Designing a minibinder against a ring hydroxylase protein

The target is a homotrimeric ring hydroxylase catalytic domain-containing protein from Pseudomonadota, possibly just one domain of it.

Target sequence: MGNKIGWDHKSKWTIGNAEWKSTVRNVFRNPDRITRDGSRFVYEKTLPRTVGRTPEGEALTKVRVVVESNGDLVTAFPQSVFRDVKTTDLIL

Starting binder sequence: SSSEDDEEEIEKIGKGHMKIIKKQFKELKKEIKEEVKGSGSEESREELKELEEQFEKEEKEMAEVFKKIAKKFNKFLSSDDDSKDDD

The predicted pose of the binder on its target:
């Protein structure tokens, strides 16, 4: 089962530099889900193609983009699963 | 960077974000309604009403926040017109 379920902070982009910005743009503009993490907002989307891999070689099609409430980008990376959150974190 | 196209795009992005939030709230309401059916209490029905009022209030504030985020983040997304080779 692996030691860390839902955690893939070691994931790496497999698309080039010119493509990762446009991918982040796509996720931010048309996310599947938006959640709160304190003062931050987390935008997530499942894409129709592989954009990254885990160190174990697992293909990743999901992307997480984290922004501050003022709009600054905090981080963006491919992921294996969406955040595990309560429904109230989706709104409040 | 042109003013009119940027503003239209920013509003479109912010409206899209709010559409997702409304969809997520609709799912939350459905879950609460199922709990109300299970317990059937008047307190639960009042709780649902208060939640709906709170969301309506938060909806306005969130719309402004997402528009502000889109405005600032869109500048990052538009940086240096990556349509060309960069240094």
């Amino acid at each position: 089962m692996g030691n860390k379920i839902g955690w893939d902070h070691k994931s790496k982009w497999t698309i080039g530099n010119a493509e990762w910005k446009s991918t982040v743009r796509n996720v931010f503009r048309n996310p599947d889900r938006i959640t709160r993490d304190g003062s931050r907002f987390v935008y997530e989307k499942t894409l129709p193609r592989t954009v990254g891999r885990t160190p174990e070689g697992e293909a990743l099609t999901k992307v997480r983009v984290v922004v501050e409430s003022n709009g600054d980008l905090v981080t963006a990376f491919p992921q294996s699963v969406f955040r595990d959150v309560k429904t109230t974190d989706l709104i409040l | 960077s042109s003013s009119e196209d940027d503003e239209e795009e920013i509003e479109k992005i912010g409206k899209g974000h709010m559409k997702i939030i409304k969809k997520q709230f609709k799912e939350l309401k459905k879950e609460i309604k199922e709990e109300v059916k299970g317990s059937g209490s008047e307190e639960s029905r009042e709780e649902l009403k208060e939640l709906e009022e709170q969301f309506e209030k938060e909806e306005k504030e969130m719309a402004e926040v997402f528009k502000k985020i889109a405005k600032k983040f869109n500048k990052f997304l538009s940086s240096d017109d990556d349509s060309k080779d960069d240094d």

Every structure and outcome here is a computed prediction, with no binding measured in the lab.

If we make I21L + Q54F + F76Y + L77Y in the binder, do we lose affinity? Result: no, predicted affinity holds about steady. Binder position 21 trades target I34 for L92, and 54 moves from target L92 to I91. Y76 gives up target K21 and L73, while Y77 leaves R25 and F28 for L73. Gains and losses may cancel, and the starting design remains the running best.

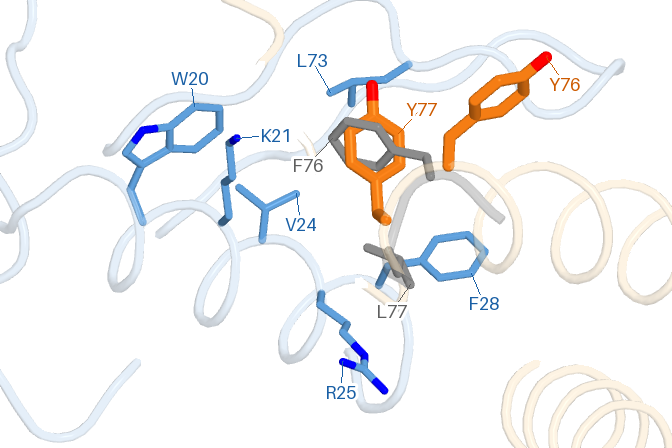
L77Y + F76Y near target K21, R25, F28 and L73, with old side chains gray, new ones orange and target residues blue. Only one of the repeated predictions is pictured each time, with dashes for its possible hydrogen bonds; the text follows the consensus of the predictions, so the two can differ.

If L28F + E31R were made, would binding suffer? Result: no, it is expected to stay much the same. The larger ring at binder position 28 keeps target T87 and I91 and adds T88, while position 31 only grazes T87 with either charge. The running best is unchanged.

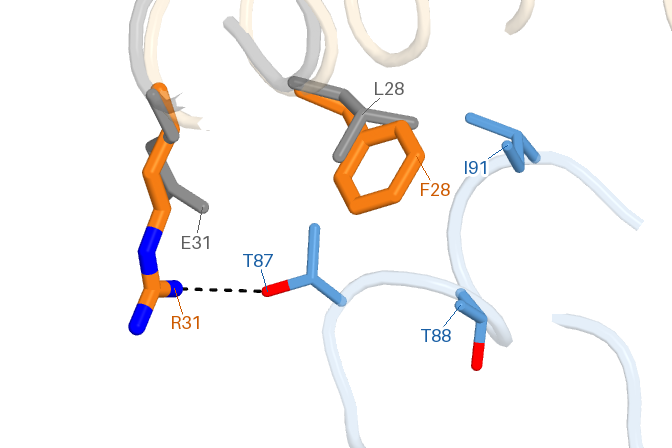
L28F + E31R beside target T87, T88 and I91.

Does the I20L + Q24G + I69L + L77F candidate gain or lose affinity? Result: it loses a great deal in the prediction. Glycine removes the hydrogen bonds from binder Q24 to the backbone of target I34 and L90, and tends to destabilize helices. Binder L69 misses target V67, F77 drops a backbone hydrogen bond to target R25, and L20 keeps the old partners. The blame could be shared.

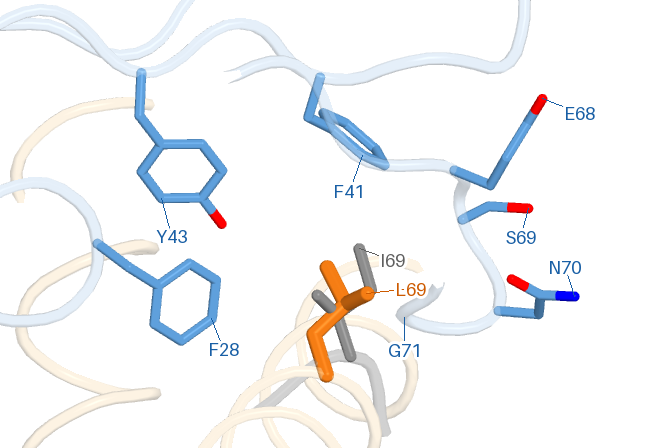
I69L among target F28, F41, S69 and G71.

Does E58V + N74M weaken or strengthen binding? Result: it strengthens predicted binding. On the binder's second helix, N74 hardly reaches target R29, whereas M74 lies against R25, F28 and R29. Methionine plausibly suits both the aromatic ring and the hydrocarbon stems of the arginines. Binder V58 only brushes target I91 and L92, but removes a charge beside them. Neither substitution is tested alone, and both carry forward in the new running best.

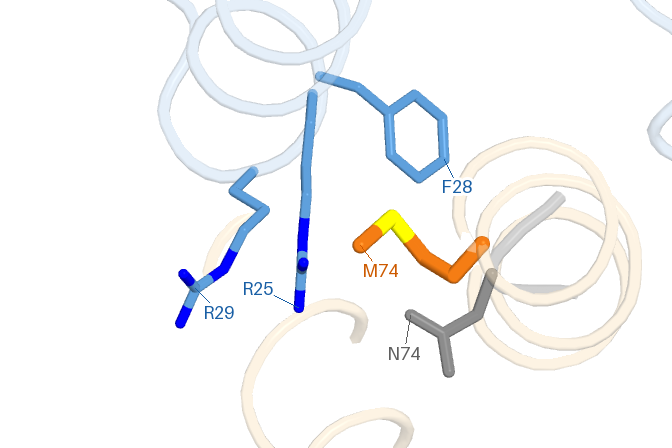
N74M alongside target R25, F28 and R29.

If we make I21V + L51I + A70G + F73Y, do we lose affinity? Result: yes, predicted affinity falls sharply. Binder F73 sits among target V24, F28, V65, V67, G71 and L73, but Y73 rests only on R25 and F28. This greasy pocket may have no place for a hydroxyl. The other substitutions also shed packing: V21 with target I34, I51 with I91 and G70 with F28.

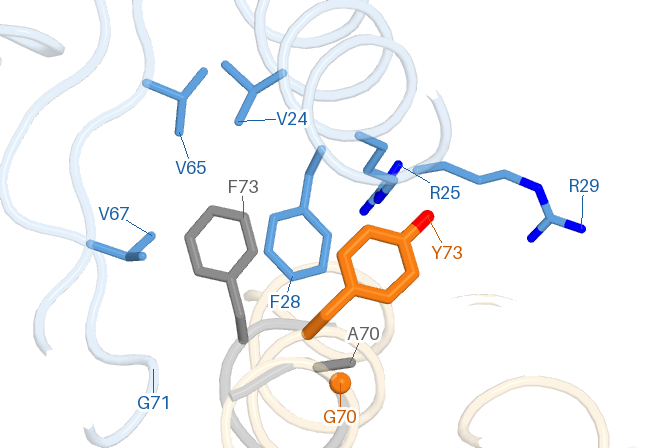
F73Y + A70G near target V24, R25, F28, V65 and V67.

If L28T + F66Y were made, would binding suffer? Result: yes, the prediction is for weaker binding. Binder T28 gains a hydrogen bond to the backbone of target T87, but Y66 abandons target I34 and L92 and just skims Y43. The lost hydrophobic packing may outweigh the new bond.

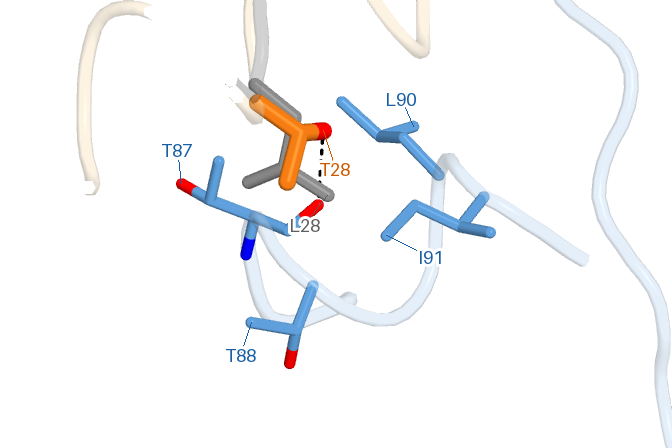
L28T beside target T87, L90 and I91.

Does the V58W + D81E candidate gain or lose affinity? Result: it is predicted to lose affinity. Binder W58 settles against target L92 more firmly than valine does. However, loop residue 81 lets go of target K21, and binder Q24 slips off target R33. The extra bulk does not appear to compensate.

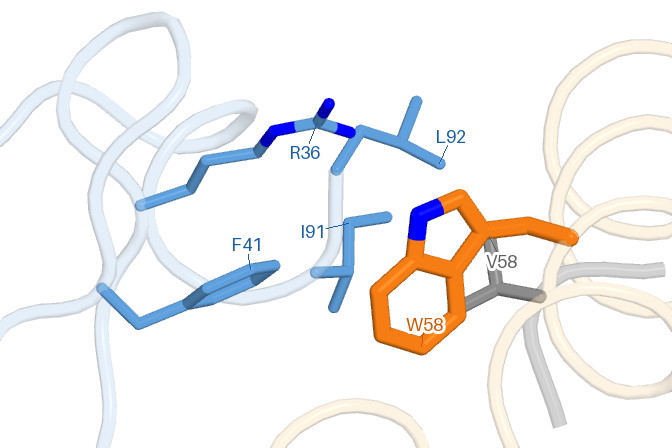
V58W near target R36, F41, I91 and L92.

Does H17V + V58T + I69W + F73Y weaken or strengthen binding? Result: it greatly weakens predicted binding. The binder cannot be placed reliably, so its new contacts are unknown. Valine cannot reproduce the hydrogen bond from binder H17 to the backbone of target F28, and W69 and Y73 enlarge side chains that already pack against that residue. Any of these could contribute.

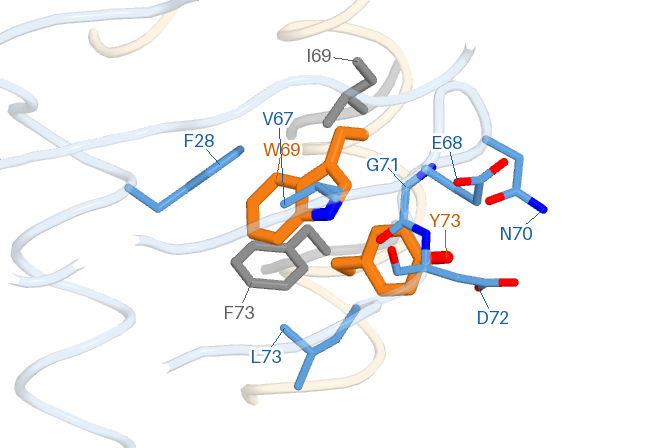
I69W + F73Y laid onto the earlier design's pose, near target F28, V67, G71 and L73.

If we make G16N + K19R + I20T + F73M, do we lose affinity? Result: no, predicted affinity rises. On the first helix, binder N16 forms a new hydrogen bond to the backbone of target R29. T20 adds one to the backbone of target P31 while retaining isoleucine's packing on P31, R33 and I34. Flexible M73 keeps target F28, V67 and L73, though it loses V24, V65 and G71, and position 19 stays out of the interface. The new bonds are an attractive explanation, but nothing isolates them. All four substitutions enter the running best.

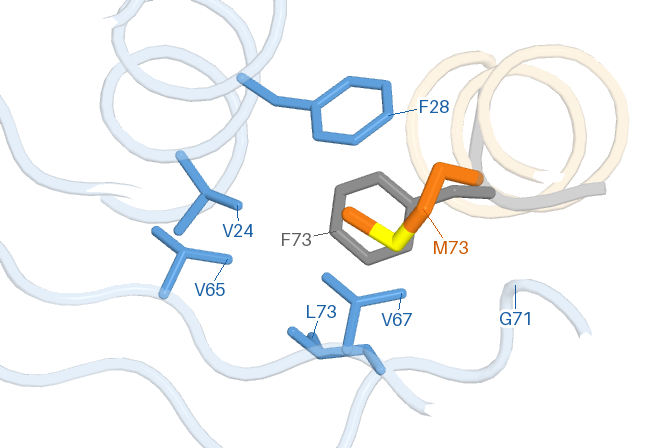
F73M among target V24, F28, V65, V67 and L73.

If N16M + F25L + L28A + K72R were made, would binding suffer? Result: yes, modelled binding weakens. Binder M16 touches target N30 but forfeits the hydrogen bond to R29, a plausible cost. Binder R72 preserves the salt bridge to target D72, while L25 reaches target I91 and A28 grazes T87.

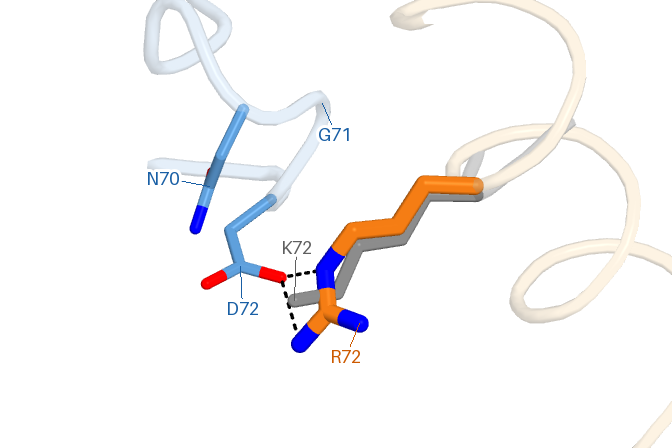
K72R beside target N70, G71 and D72.

Does the A70L + K72Q candidate gain or lose affinity? Result: its computed affinity drops. Binder Q72 replaces the salt bridge to target D72 with a neutral hydrogen bond. L70 meets target F28 as alanine does, but binder M74 loses target R25 and F28. Both the missing charge and crowding by leucine could matter.

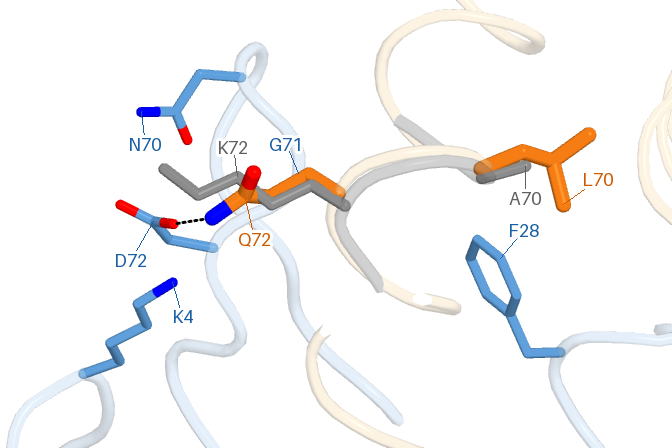
K72Q + A70L near target F28, N70, G71 and D72.

Does I69T + A70L weaken or strengthen binding? Result: it weakens binding by a wide margin in the prediction. Binder T69 hydrogen-bonds to the backbone of target S69 but releases F28 and F41, and binder H17 loses its bond to target Y43. The previous candidate also carries A70L and fares less badly, which suggests that position 69 needs its hydrophobic reach.

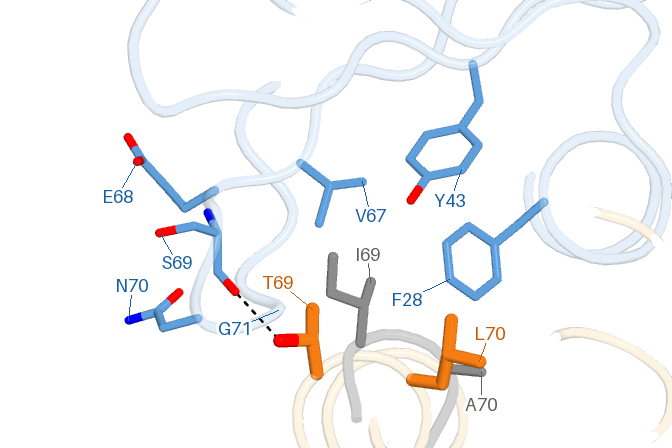
I69T + A70L near target F28, Y43, S69 and G71.

If we make Q24Y + F66V, do we lose affinity? Result: yes, the predicted loss is large. Binder Y24 rests on target L90, surrendering glutamine's packing on R33 and its hydrogen bond to the I34 backbone. Binder V66 no longer reaches target I34 either, so both substitutions loosen the hold on the same strand.

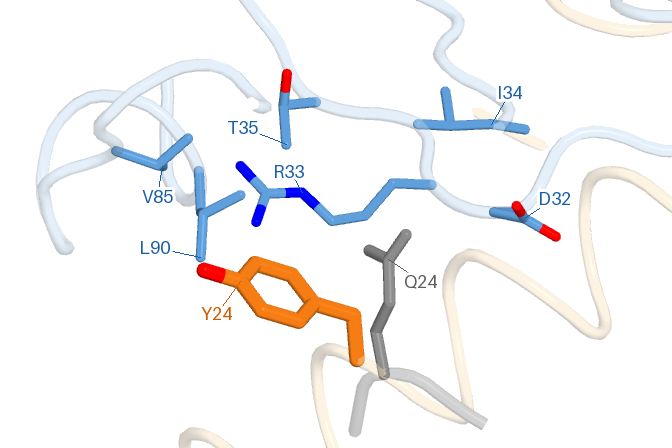
Q24Y near target R33, I34 and L90.

If R19K + M62L were made, would binding suffer? Result: yes, it is expected to weaken. Binder position 19 has no lasting target contact either way, and L62 sits on target F41 just as methionine does. The contacts do not explain this loss.

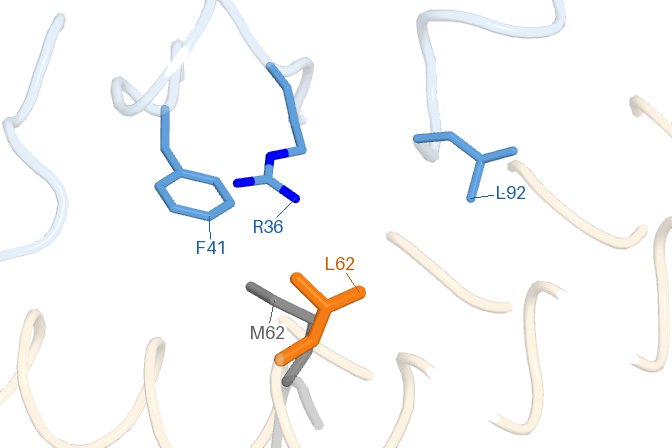
M62L beside target R36, F41 and L92.

Does the L28H + A70V + K72R + S78N candidate gain or lose affinity? Result: neither, as predicted affinity is about level. Binder V70 stays on target F28, and R72 maintains the salt bridge to target D72. Binder H28 picks up target L90 and L92, and N78 hydrogen-bonds to target R25. These additions bring no net benefit, so the running best stands.

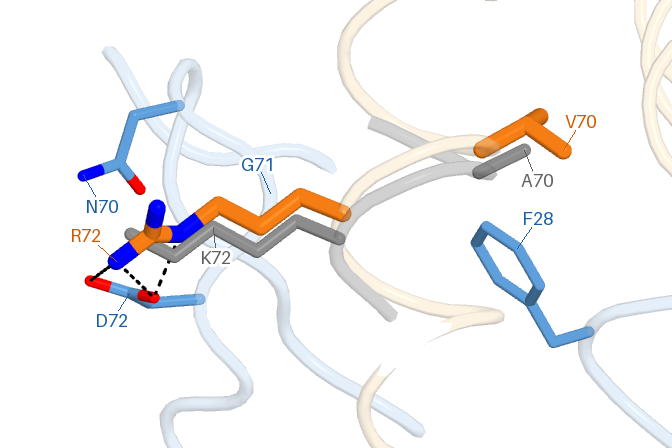
K72R + A70V near target F28, N70, G71 and D72.

Does I21V + L28E + M62G + I69R weaken or strengthen binding? Result: it weakens predicted binding. Binder R69 adds hydrogen bonds to target Y43 and S69, E28 adds others to target T87 and T88, and V21 retains target I34. But binder G62 and V65 lose target F41, and F66 loses I34. Stripping away this packing and placing a charge among aromatic rings may cost more than the bonds repay.

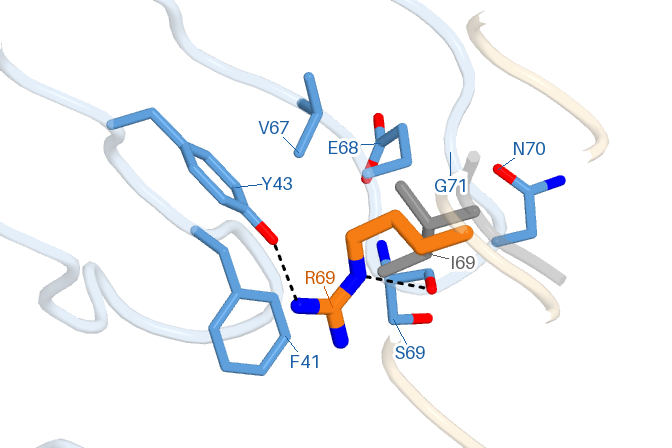
I69R among target F41, Y43, V67 and S69.

If we make T20Q + K72L + M73I + F76L, do we lose affinity? Result: yes, computed affinity falls steeply. Binder L72 cannot form the salt bridge to target D72, I73 holds only target F28, and L76 loses target L73. Binder Q20 shifts its backbone hydrogen bond from target P31 to D32 and leaves P31 and R33. With so much disturbed, no single cause stands out.

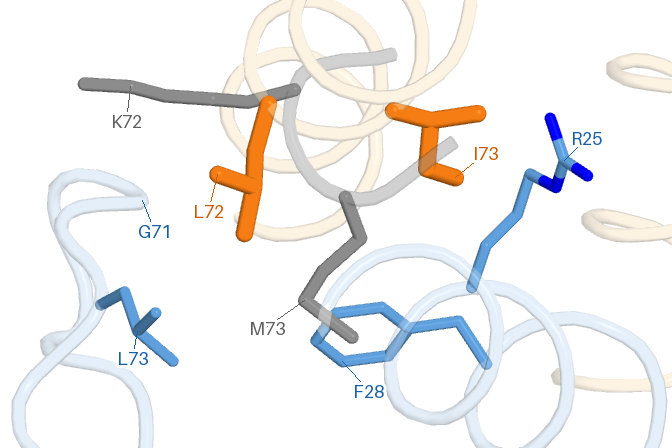
M73I + K72L near target R25, F28, G71 and L73, with the old binder laid onto the new pose.

If I13V + I21F were made, would binding suffer? Result: yes, the prediction shows a decline. The smaller binder V13 still meets target F28 and R29, but F21 leaves target I34 for L90, and binder A70 loses target F28. Thinner packing around F28 and I34 may be responsible.

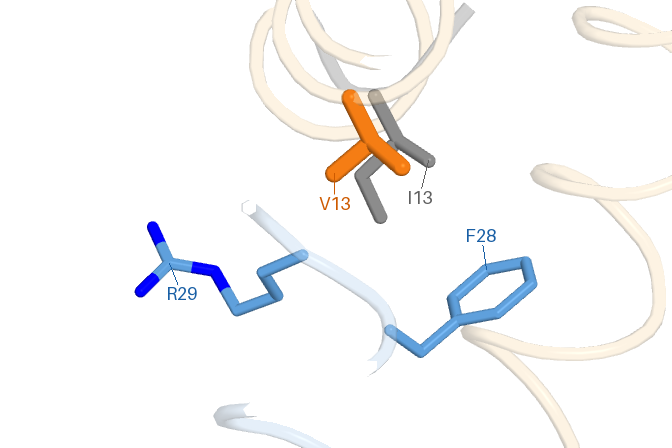
I13V beside target F28 and R29.

Does the Q24W + A70M candidate gain or lose affinity? Result: it is predicted to lose heavily. Binder M70 remains on target F28, while W24 rests on target L90 and gives up R33 and the bond to the I34 backbone. Glycine, tyrosine and tryptophan at binder position 24 all lose that bond and all accompany large drops. This points to its importance, although none is tested alone.

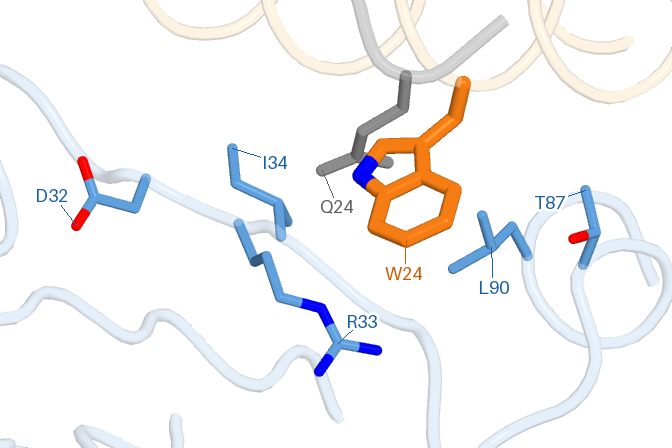
Q24W near target R33, I34 and L90.

The overall best combines E58V + N74M with G16N + K19R + I20T + F73M. It is predicted to bind far better than the starting design, with a confidently modelled interface.

Final binder sequence: SSSEDDEEEIEKIGKNHMRTIKKQFKELKKEIKEEVKGSGSEESREELKELEEQFEKVEKEMAEVFKKIAKKMMKFLSSDDDSKDDD

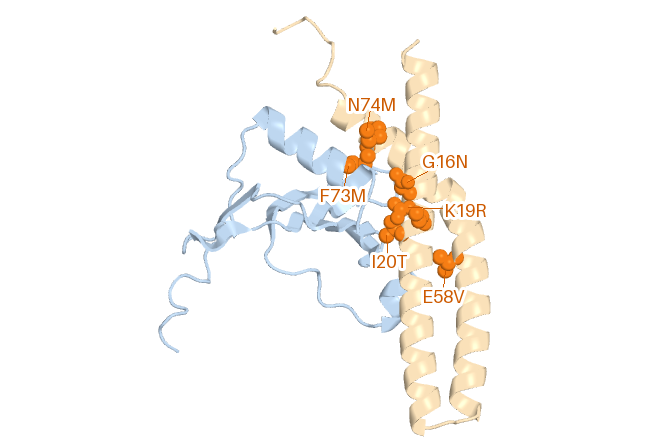
The final complex, with the target pale blue, the binder pale orange and side chains that differ from the start as orange spheres.

The predictions favor a hydrophobic center built around target F28, covered by binder I13, H17, I69, A70, M73 and M74. Isoleucine is preferred at 69, methionine or phenylalanine fits at 73, methionine suits 74, and 70 is best kept small, as alanine or valine. Around this center, binder I21 and F66 cover target I34, M62 and V65 cover F41, and F76 and L77 rest along the target helix from K21 to R25.

They also favor polar side chains on the first helix that reach the target's backbone: binder N16 to R29, H17 to F28, T20 to P31 and Q24 to I34. At the edges, binder position 72 should stay positive for target D72, while binder E9 and D80 pair with target R29 and K21.

The predictions argue against replacing binder Q24, putting polar or very bulky residues at 69, using tyrosine at 66 or 73, and placing glycine in the contacting parts of the helices. Extra contacts with the target's tail, from T87 to L92, show no clear benefit. Because substitutions are always tested in groups, these preferences for individual positions remain inferences.